# Substitutions in a minibinder against a Pseudonocardiaceae SH3 domain-containing protein

Target sequence, possibly one domain of the full protein: MESSRIFAALGTVAAVLTWVNPPVAVAEPAGKEVPAAAACRQHAHSAKDPFNNGYPSKGSVPVRSAGPYADCRIDGYIDDSTRLHYHCYTTNDHGNTWTWVRVVGENIAGWVWDNNLKGNGSAVRC

Starting minibinder, 90 residues: QFLRFVFKPGQDDGVVANSPIVLTAWVEDDGTVKFLNVTLGGPMTLTEKQKKKLTKLVKKYAKAEKEKDDKKRNRKQKKVRKKMLKVLKQ

Predicted complex (target, then binder):
């Protein structure tokens, strides 16, 4: 029975469950042993790409100003009629590309996942 | 109208790291398509066969833009983008 691995309840399982339930701790000076493990974090960006005729590819697309990650809070939604300036793109720690967009004529800006942008977002890396 | 199509590593299969493919086209009111710029790691020249195929695909993309159902429009345009990438890599 020991060799059959029936002991799925080993401390390993309990430790995994503990880590899956993230602590509500807000103090995370995650120093050197957090290789971009912080789920949400900001990336540098600037208006490098002049393309200002972009649009979301779906009727409701989340915009996240805090960082290019699905774990970052949603600041708002834009739709496929919202004209965008694509500033630049970055690759997050999961290998996905995100574009910093600004709504043309408005004070609304943030990261959008490139699959939610017509043309697949900016052509210029941040 | 002015259309730009960007194909990137991580988002599009078969695109080399740090070498996005960019296709820029102008579509006139009468449906005429002019290709303004194409890059794959650097500037590239489209063959006449590629121009012919891409002209049809850009027109399909622009036509699909008029579809009001988001899900149907996105599916049509995603298919067209995949075909564009295949032509660009020939």

The site on this SH3 domain-containing protein centered on the target's D114 to A123 stretch. In the starting design, binder V6 paired backbone to backbone with target G119 and rested against S122 and A123, while binder K8 reached target D114. Toward the edges, binder F2 and R4 lay on target F51, R4 formed a salt bridge with target D49, and binder E65 formed one with target K118.

All structures and changes in binding described here were predicted by computation, and none was measured. Every substitution was made in the binder, and each mutant was compared with the working design, the best one up to that point.

## Mutant 1: R73A

Binder R73, in helix 2, only grazed target S57. With alanine in its place the mutant scored about level with the starting design, and the substitution was not kept. A73 made no lasting contact with the target, so the arginine probably contributed little in this pose.

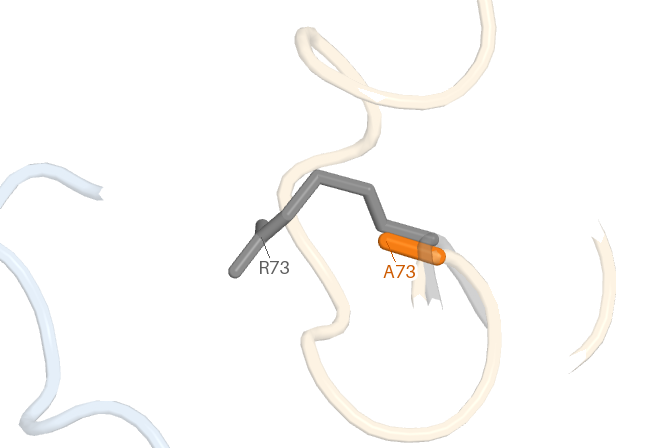
R73A, with no target residue near enough to draw; in close-ups the old side chain is gray, the new one orange and target residues blue. Dashes in these pictures mark polar contacts in a single prediction; the description keeps to bonds found in a majority of the models.

## Mutant 2: R73I

The same arginine, with its glancing contact to target S57, became isoleucine. This was predicted to diminish binding, and the starting design remained the working design. The mutant could not be placed reliably on the target. Since alanine had been tolerated, the trouble may have come from isoleucine itself, whose branching near the backbone suits a helix less well.

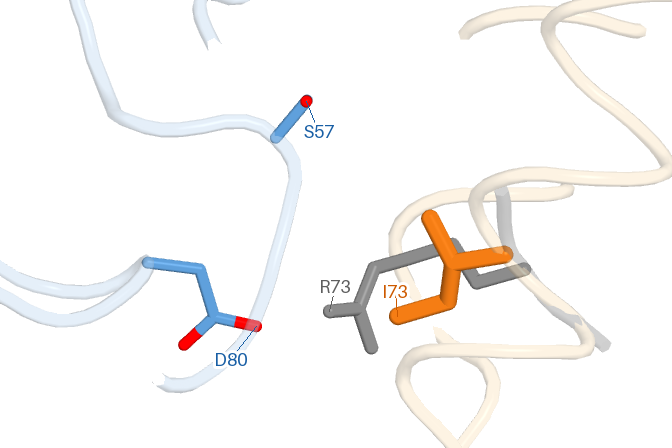
R73I laid onto the earlier pose, near target S57 and D80.

## Mutant 3: K8I

Binder K8, in the loop after strand 1, lay against target Y89 and T97, formed a salt bridge with D114 and hydrogen-bonded to the backbone of N120 and S122. Isoleucine was predicted to destabilize the complex severely and was dropped. No dependable pose emerged. Lysine combines a long hydrocarbon stem for packing with a charged tip for polar bonds, and a short nonpolar side chain presumably could not do both jobs.

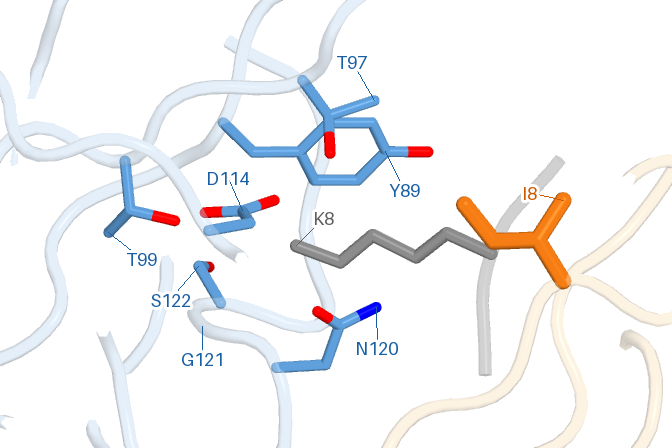
K8I laid onto the earlier pose, among target Y89, T97, D114, N120 and S122.

## Mutant 4: F5I + K68E + Q77K

Binder F5, in strand 1, brushed target G119. Neither K68, in a loop, nor Q77, in helix 2, held a stable contact with the target. The triple mutant scored far above the starting design and became the working design.

I5 still only brushed G119, but E68 lay against target K58 in a salt bridge, and K77 hydrogen-bonded to target S57 and the backbone of N115. Elsewhere, binder V6 gained a backbone hydrogen bond to target N120, binder D70 met target V26, and binder R73 bonded to the backbone of target K58. Binder F2, Q11 and R81 gave up contacts with target F51, the T97 backbone and N120, respectively. Charge reversal opposite K58 and the longer reach of lysine plausibly drew helix 2 onto the target, though no single substitution could be credited.

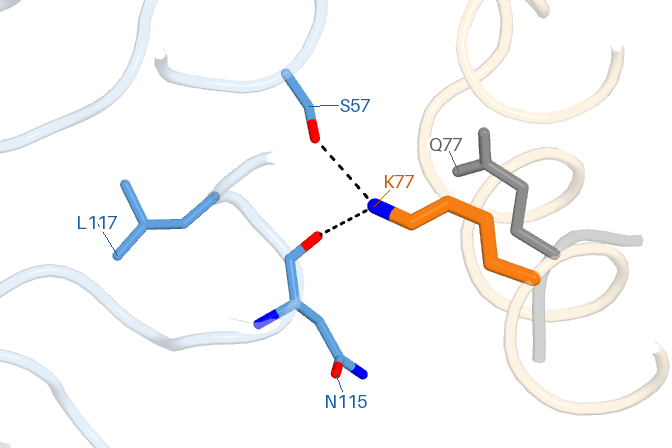
Q77K with target S57, N115 and L117, the old binder laid onto the new pose.

## Mutant 5: D12Q + E67D + E68Q

All three positions were in binder loops. D12 and E67 lightly touched target N120 and K58, respectively, and E68 held the salt bridge to K58. The combination was predicted to diminish binding and was set aside.

The pose shifted. Q12 hydrogen-bonded to target N115 and the backbone of T97, while D67 and Q68 kept no regular contact. Binder D13 and P20 found target N120 and Y89, but binder V6 left target S122, and binder D70 traded target V26 and A27 for K58. Losing the salt bridge may have mattered, although its effect could not be separated from the other changes.

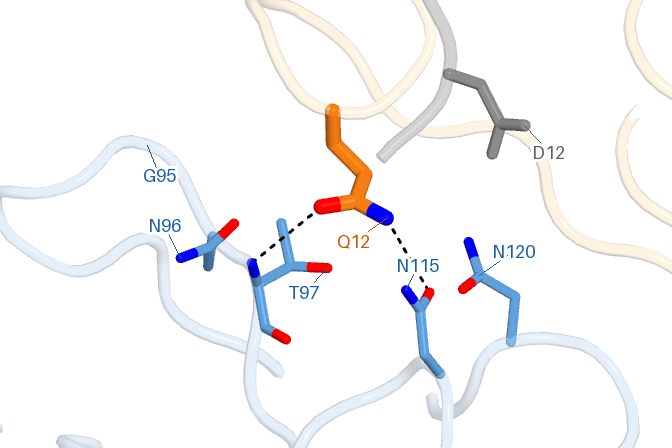
D12Q with target T97, N115 and N120, the old binder laid onto the new pose.

## Mutant 6: R73K

Binder R73 now rested on target S57 and K58 and hydrogen-bonded to the K58 backbone. The lysine mutant scored far below the working design and was discarded.

K73 merely skimmed target D80. Binder V6, K8 and E65 also lost packing against target S122, T97 and K118, respectively, despite new contacts from binder P20 and R81. Lysine preserved the charge, so what counted was probably arginine's flat guanidinium group, which offers more surface and more hydrogen-bond donors.

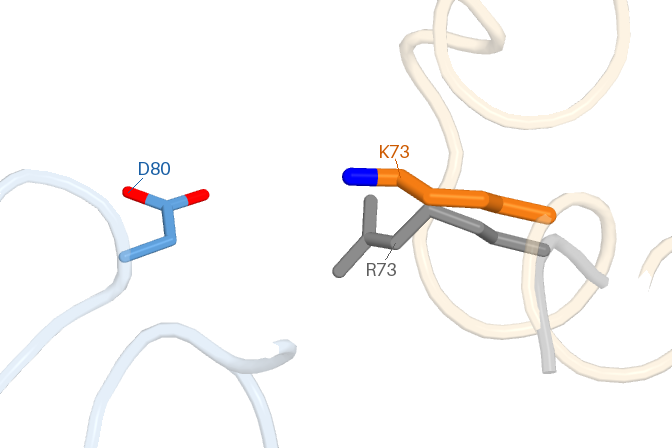
R73K with target D80, the old binder laid onto the new pose.

## Mutant 7: I5N

Binder I5 had only marginal contact with target G119. Asparagine here was predicted to destabilize the complex greatly, and isoleucine stayed. The mutant had no trustworthy pose. So slight a contact did not explain the loss, but a hydrophobic residue, whether phenylalanine or isoleucine, may have been needed to support strand 1 beside V6.

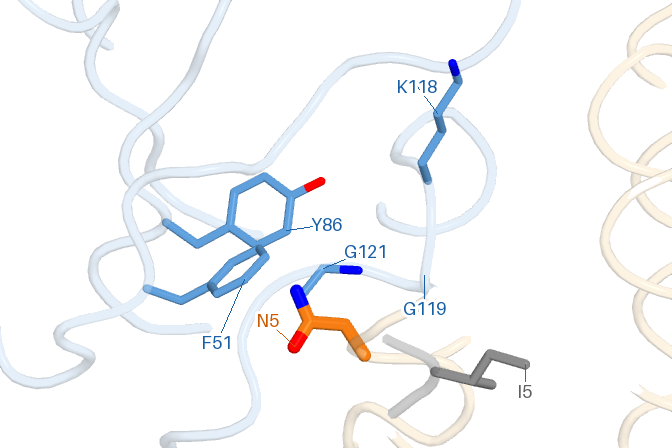
I5N laid onto the earlier pose, near target F51, Y86, K118 and G119.

## Mutant 8: P9I + D70I + R73N

Binder loop residue P9 lay at the fringe of target Y89, T97 and R125. In helix 2, D70 touched target V26 and hydrogen-bonded to the A27 backbone, and R73 engaged target S57 and K58. The mutant scored below the working design and was not adopted.

I9 grazed target T91 and T97, I70 settled against K58 and G59, and N73 scarcely reached K58. Binder P20 gained packing on target Y89 and A123. The new nonpolar contacts apparently did not make up for the hydrogen bonds lost from helix 2, though the blame could not be divided among the substitutions.

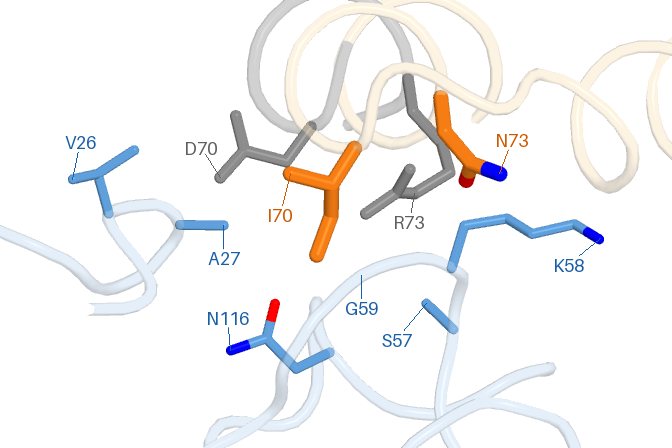
D70I and R73N with target V26, A27, S57, K58 and G59.

## Mutant 9: R73E

Glutamate replaced binder R73, reversing the charge of the residue that lay on target S57 and K58. Predicted binding diminished sharply, and the working design was unchanged.

E73 did form a salt bridge with K58, and binder D70 packed against that lysine too. However, binder E68 lost its own bridge to K58, and binder E65 lost packing on target K118. The new ion pair seems only to have displaced an existing one, at the cost of arginine's packing and backbone bond.

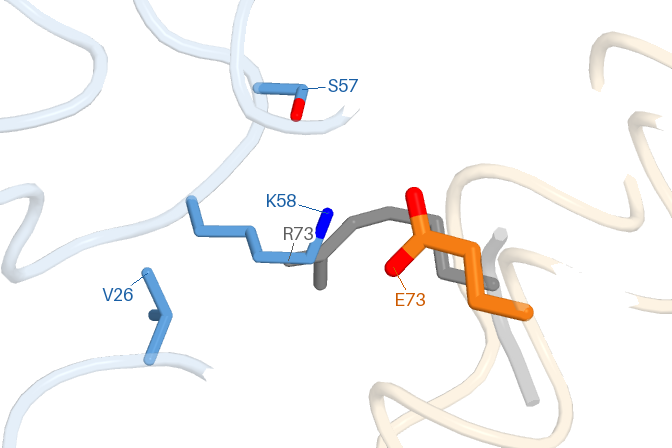
R73E with target V26, S57 and K58.

## Mutant 10: N74A

Binder N74, in helix 2, sat against target N115. Alanine was predicted to boost binding, and this mutant became the working design.

A74 kept the N115 contact and added target W113. Binder D70 moved from target V26 to W113 and took over the K58 salt bridge from binder E68, while binder E65 gained packing on target S57. A small, helix-favoring side chain probably let helix 2 sit more snugly against the tryptophan.

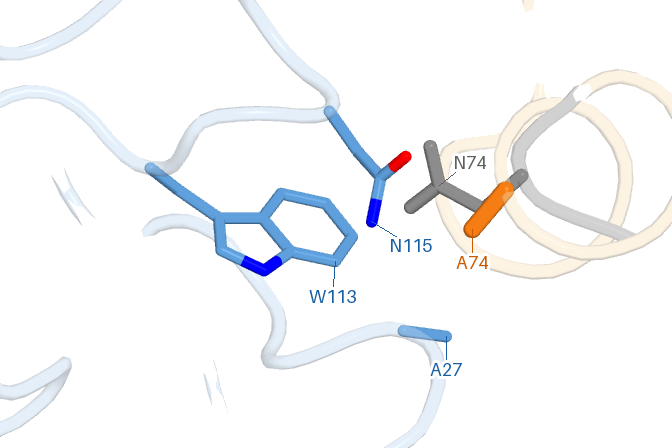
N74A with target A27, W113 and N115, the old binder laid onto the new pose.

## Mutant 11: G14A + L40Y + R73K

Binder loop residues G14 and L40 had no persistent target contacts. R73 now lay on target S57 and hydrogen-bonded to N116 and the backbone of N115, close to the like charge of K58. The mutant scored far below the working design and was rejected.

A14 and Y40 stayed off the target, and K73 only just touched S57 and K58. Binder E65 lost its hold on target S57, and binder Q11 switched its hydrogen bond from target N120 to N115. Given mutant 6, R73K was the likeliest cause, although the loop substitutions could have strained the binder's fold.

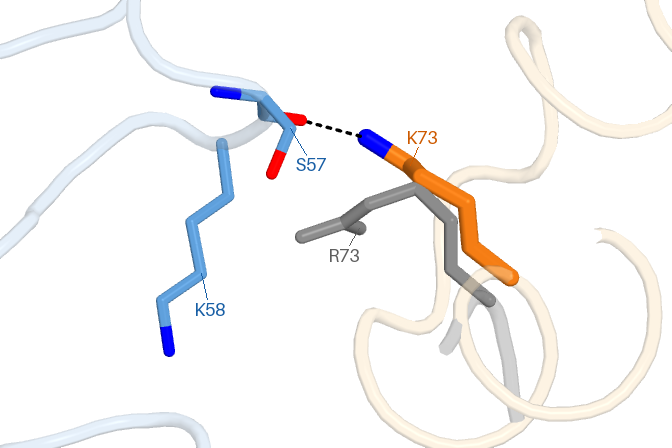
R73K with target S57 and K58, the old binder laid onto the new pose.

## Mutant 12: E65D + A74I + R81L

Binder E65, in helix 1, packed against target S57 and K118 and hydrogen-bonded to S57 and the G119 backbone. A74 lay on target W113 and N115, and R81, further along helix 2, skimmed N115 and N120. Together the substitutions were predicted to destabilize the complex markedly, and none was retained.

The binder shifted. D65 kept the S57 hydrogen bond and K118 packing but no longer reached G119, I74 met only W113, and L81 was out of contact. Binder D70 lost its K58 bridge and W113 packing, and binder R73 came off S57, although binder R4, E68 and D70 made other contacts. Shorter reach at 65 and added bulk at 74 could each have unseated the helices.

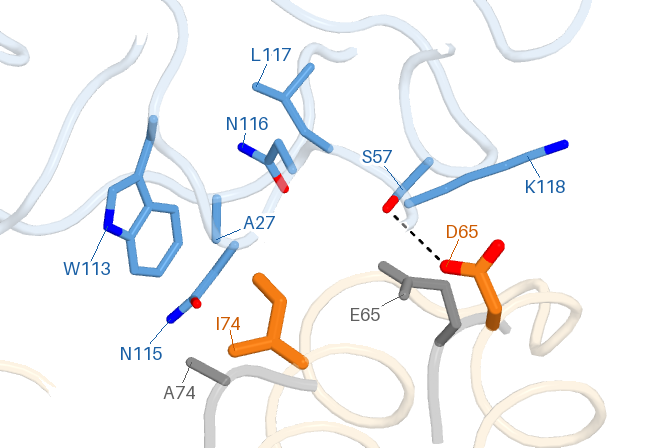
E65D and A74I with target S57, W113, N115 and K118.

## Mutant 13: R73K

Lysine alone replaced binder R73, which in the current working design contacted target S57, N115 and N116. The mutant scored far lower and was not carried forward.

The pose moved, K73 managed only a hydrogen bond to S57, and binder E65 lost its own bond to that serine. R73K was thus sufficient for a large predicted loss like that of mutant 11, probably because lysine's amine could not span N115 and N116 as the guanidinium had.

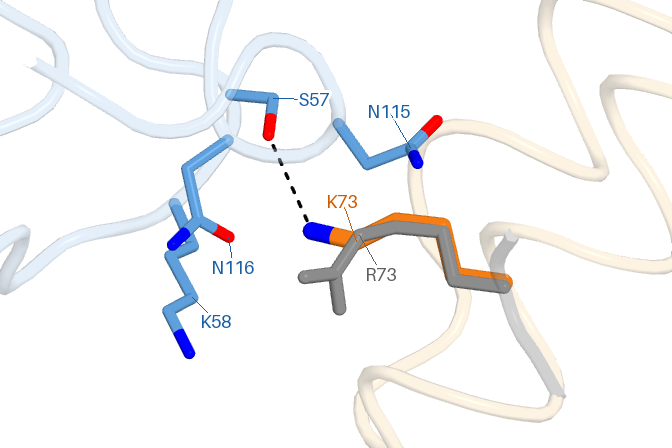
R73K with target S57, K58, N115 and N116, the old binder laid onto the new pose.

## Mutant 14: D70M

Binder D70 formed the salt bridge with target K58 and leaned on target W113. Methionine was predicted to diminish binding, so aspartate remained.

M70 packed against W113 and N116 but could not pair with K58. Binder R73 exchanged its bond to the N115 backbone for one to the K58 backbone, and binder E65 lost packing on target S57. The acid may have helped offset the neighboring positive charges of binder R73 and target K58, which neither methionine nor the earlier isoleucine could do.

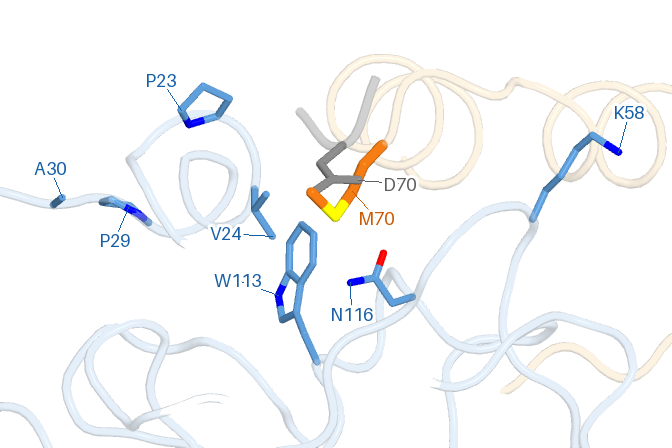
D70M with target P29, K58, W113 and N116.

## Mutant 15: I5K

Binder I5, still at the margin of target G119, became lysine. The substitution was predicted to destabilize the complex strongly and was left out. As with asparagine, no reliable pose was found. Both results fitted the idea that this position needed a hydrophobic side chain to support the strand.

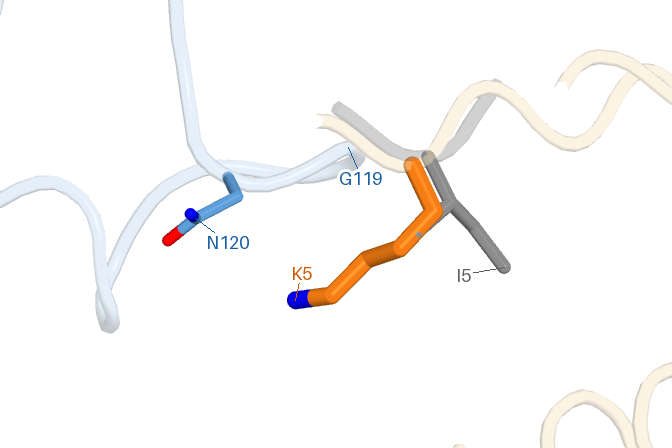
I5K near target G119 and N120.

## Mutant 16: R4L + Y61S + R73T

Binder R4, in strand 1, lay on target F51, and Y61, in helix 1, covered target G119. R73 engaged target S57, N115 and N116. The mutant scored far below the working design, which was retained.

Its pose was too uncertain for contacts to be assigned. Three separate parts of the interface had changed at once. Earlier replacements of R73 made it a suspect, but R4L and Y61S were never examined alone.

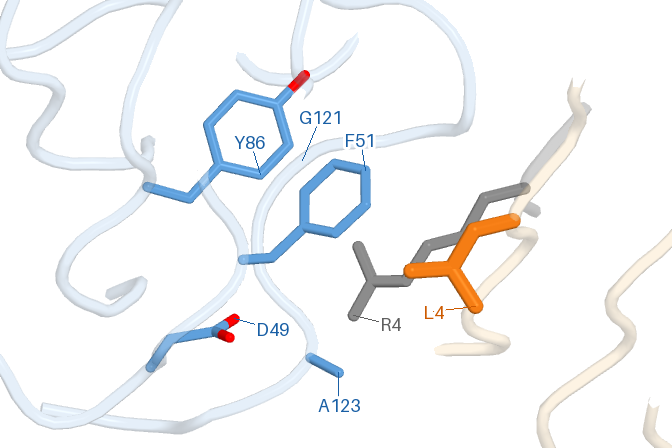
R4L laid onto the earlier pose, near target D49, F51 and Y86.

## Final design

The best design was mutant 10, carrying F5I + K68E + N74A + Q77K. It scored far above the starting design, and its interface was predicted with confidence.

Final sequence: QFLRIVFKPGQDDGVVANSPIVLTAWVEDDGTVKFLNVTLGGPMTLTEKQKKKLTKLVKKYAKAEKEEDDKKRARKKKKVRKKMLKVLKQ

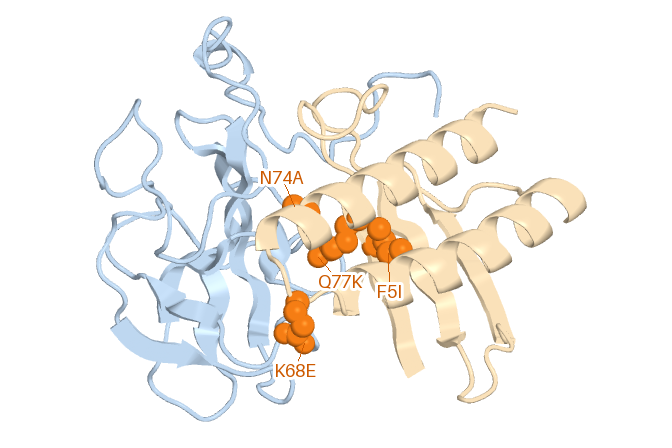
The whole final complex, with the target pale blue, the binder pale orange and side chains that differ from the start as orange spheres.

## What the predictions favored at this site

The models favored a binder strand laid along target G119 to A123, with V6 supplying backbone hydrogen bonds and F2 and R4 covering target F51. Binder position 8 called for lysine, which packed on target Y89 and T97 while reaching D114 and nearby backbone. Position 5 called for a hydrophobic residue despite its slight target contact.

On the helices, the preferred set was an acid at binder position 70 facing target K58, arginine at 73 reaching target N115 and N116, and alanine at 74 against target W113. Binder K77 bonded to the backbone of target N115 and L117, and binder Y61 and E65 lay by target G119, though none of these three was tested singly. Binder E68 had no steady target contact in the final model.

The predictions argued against isoleucine at 8, polar or charged residues at 5, a nonpolar residue at 70 and, less certainly, bulk at 74. R73 had been dispensable in the starting pose, but once helix 2 engaged the target, neither lysine's matching charge nor glutamate's new salt bridge could stand in for it.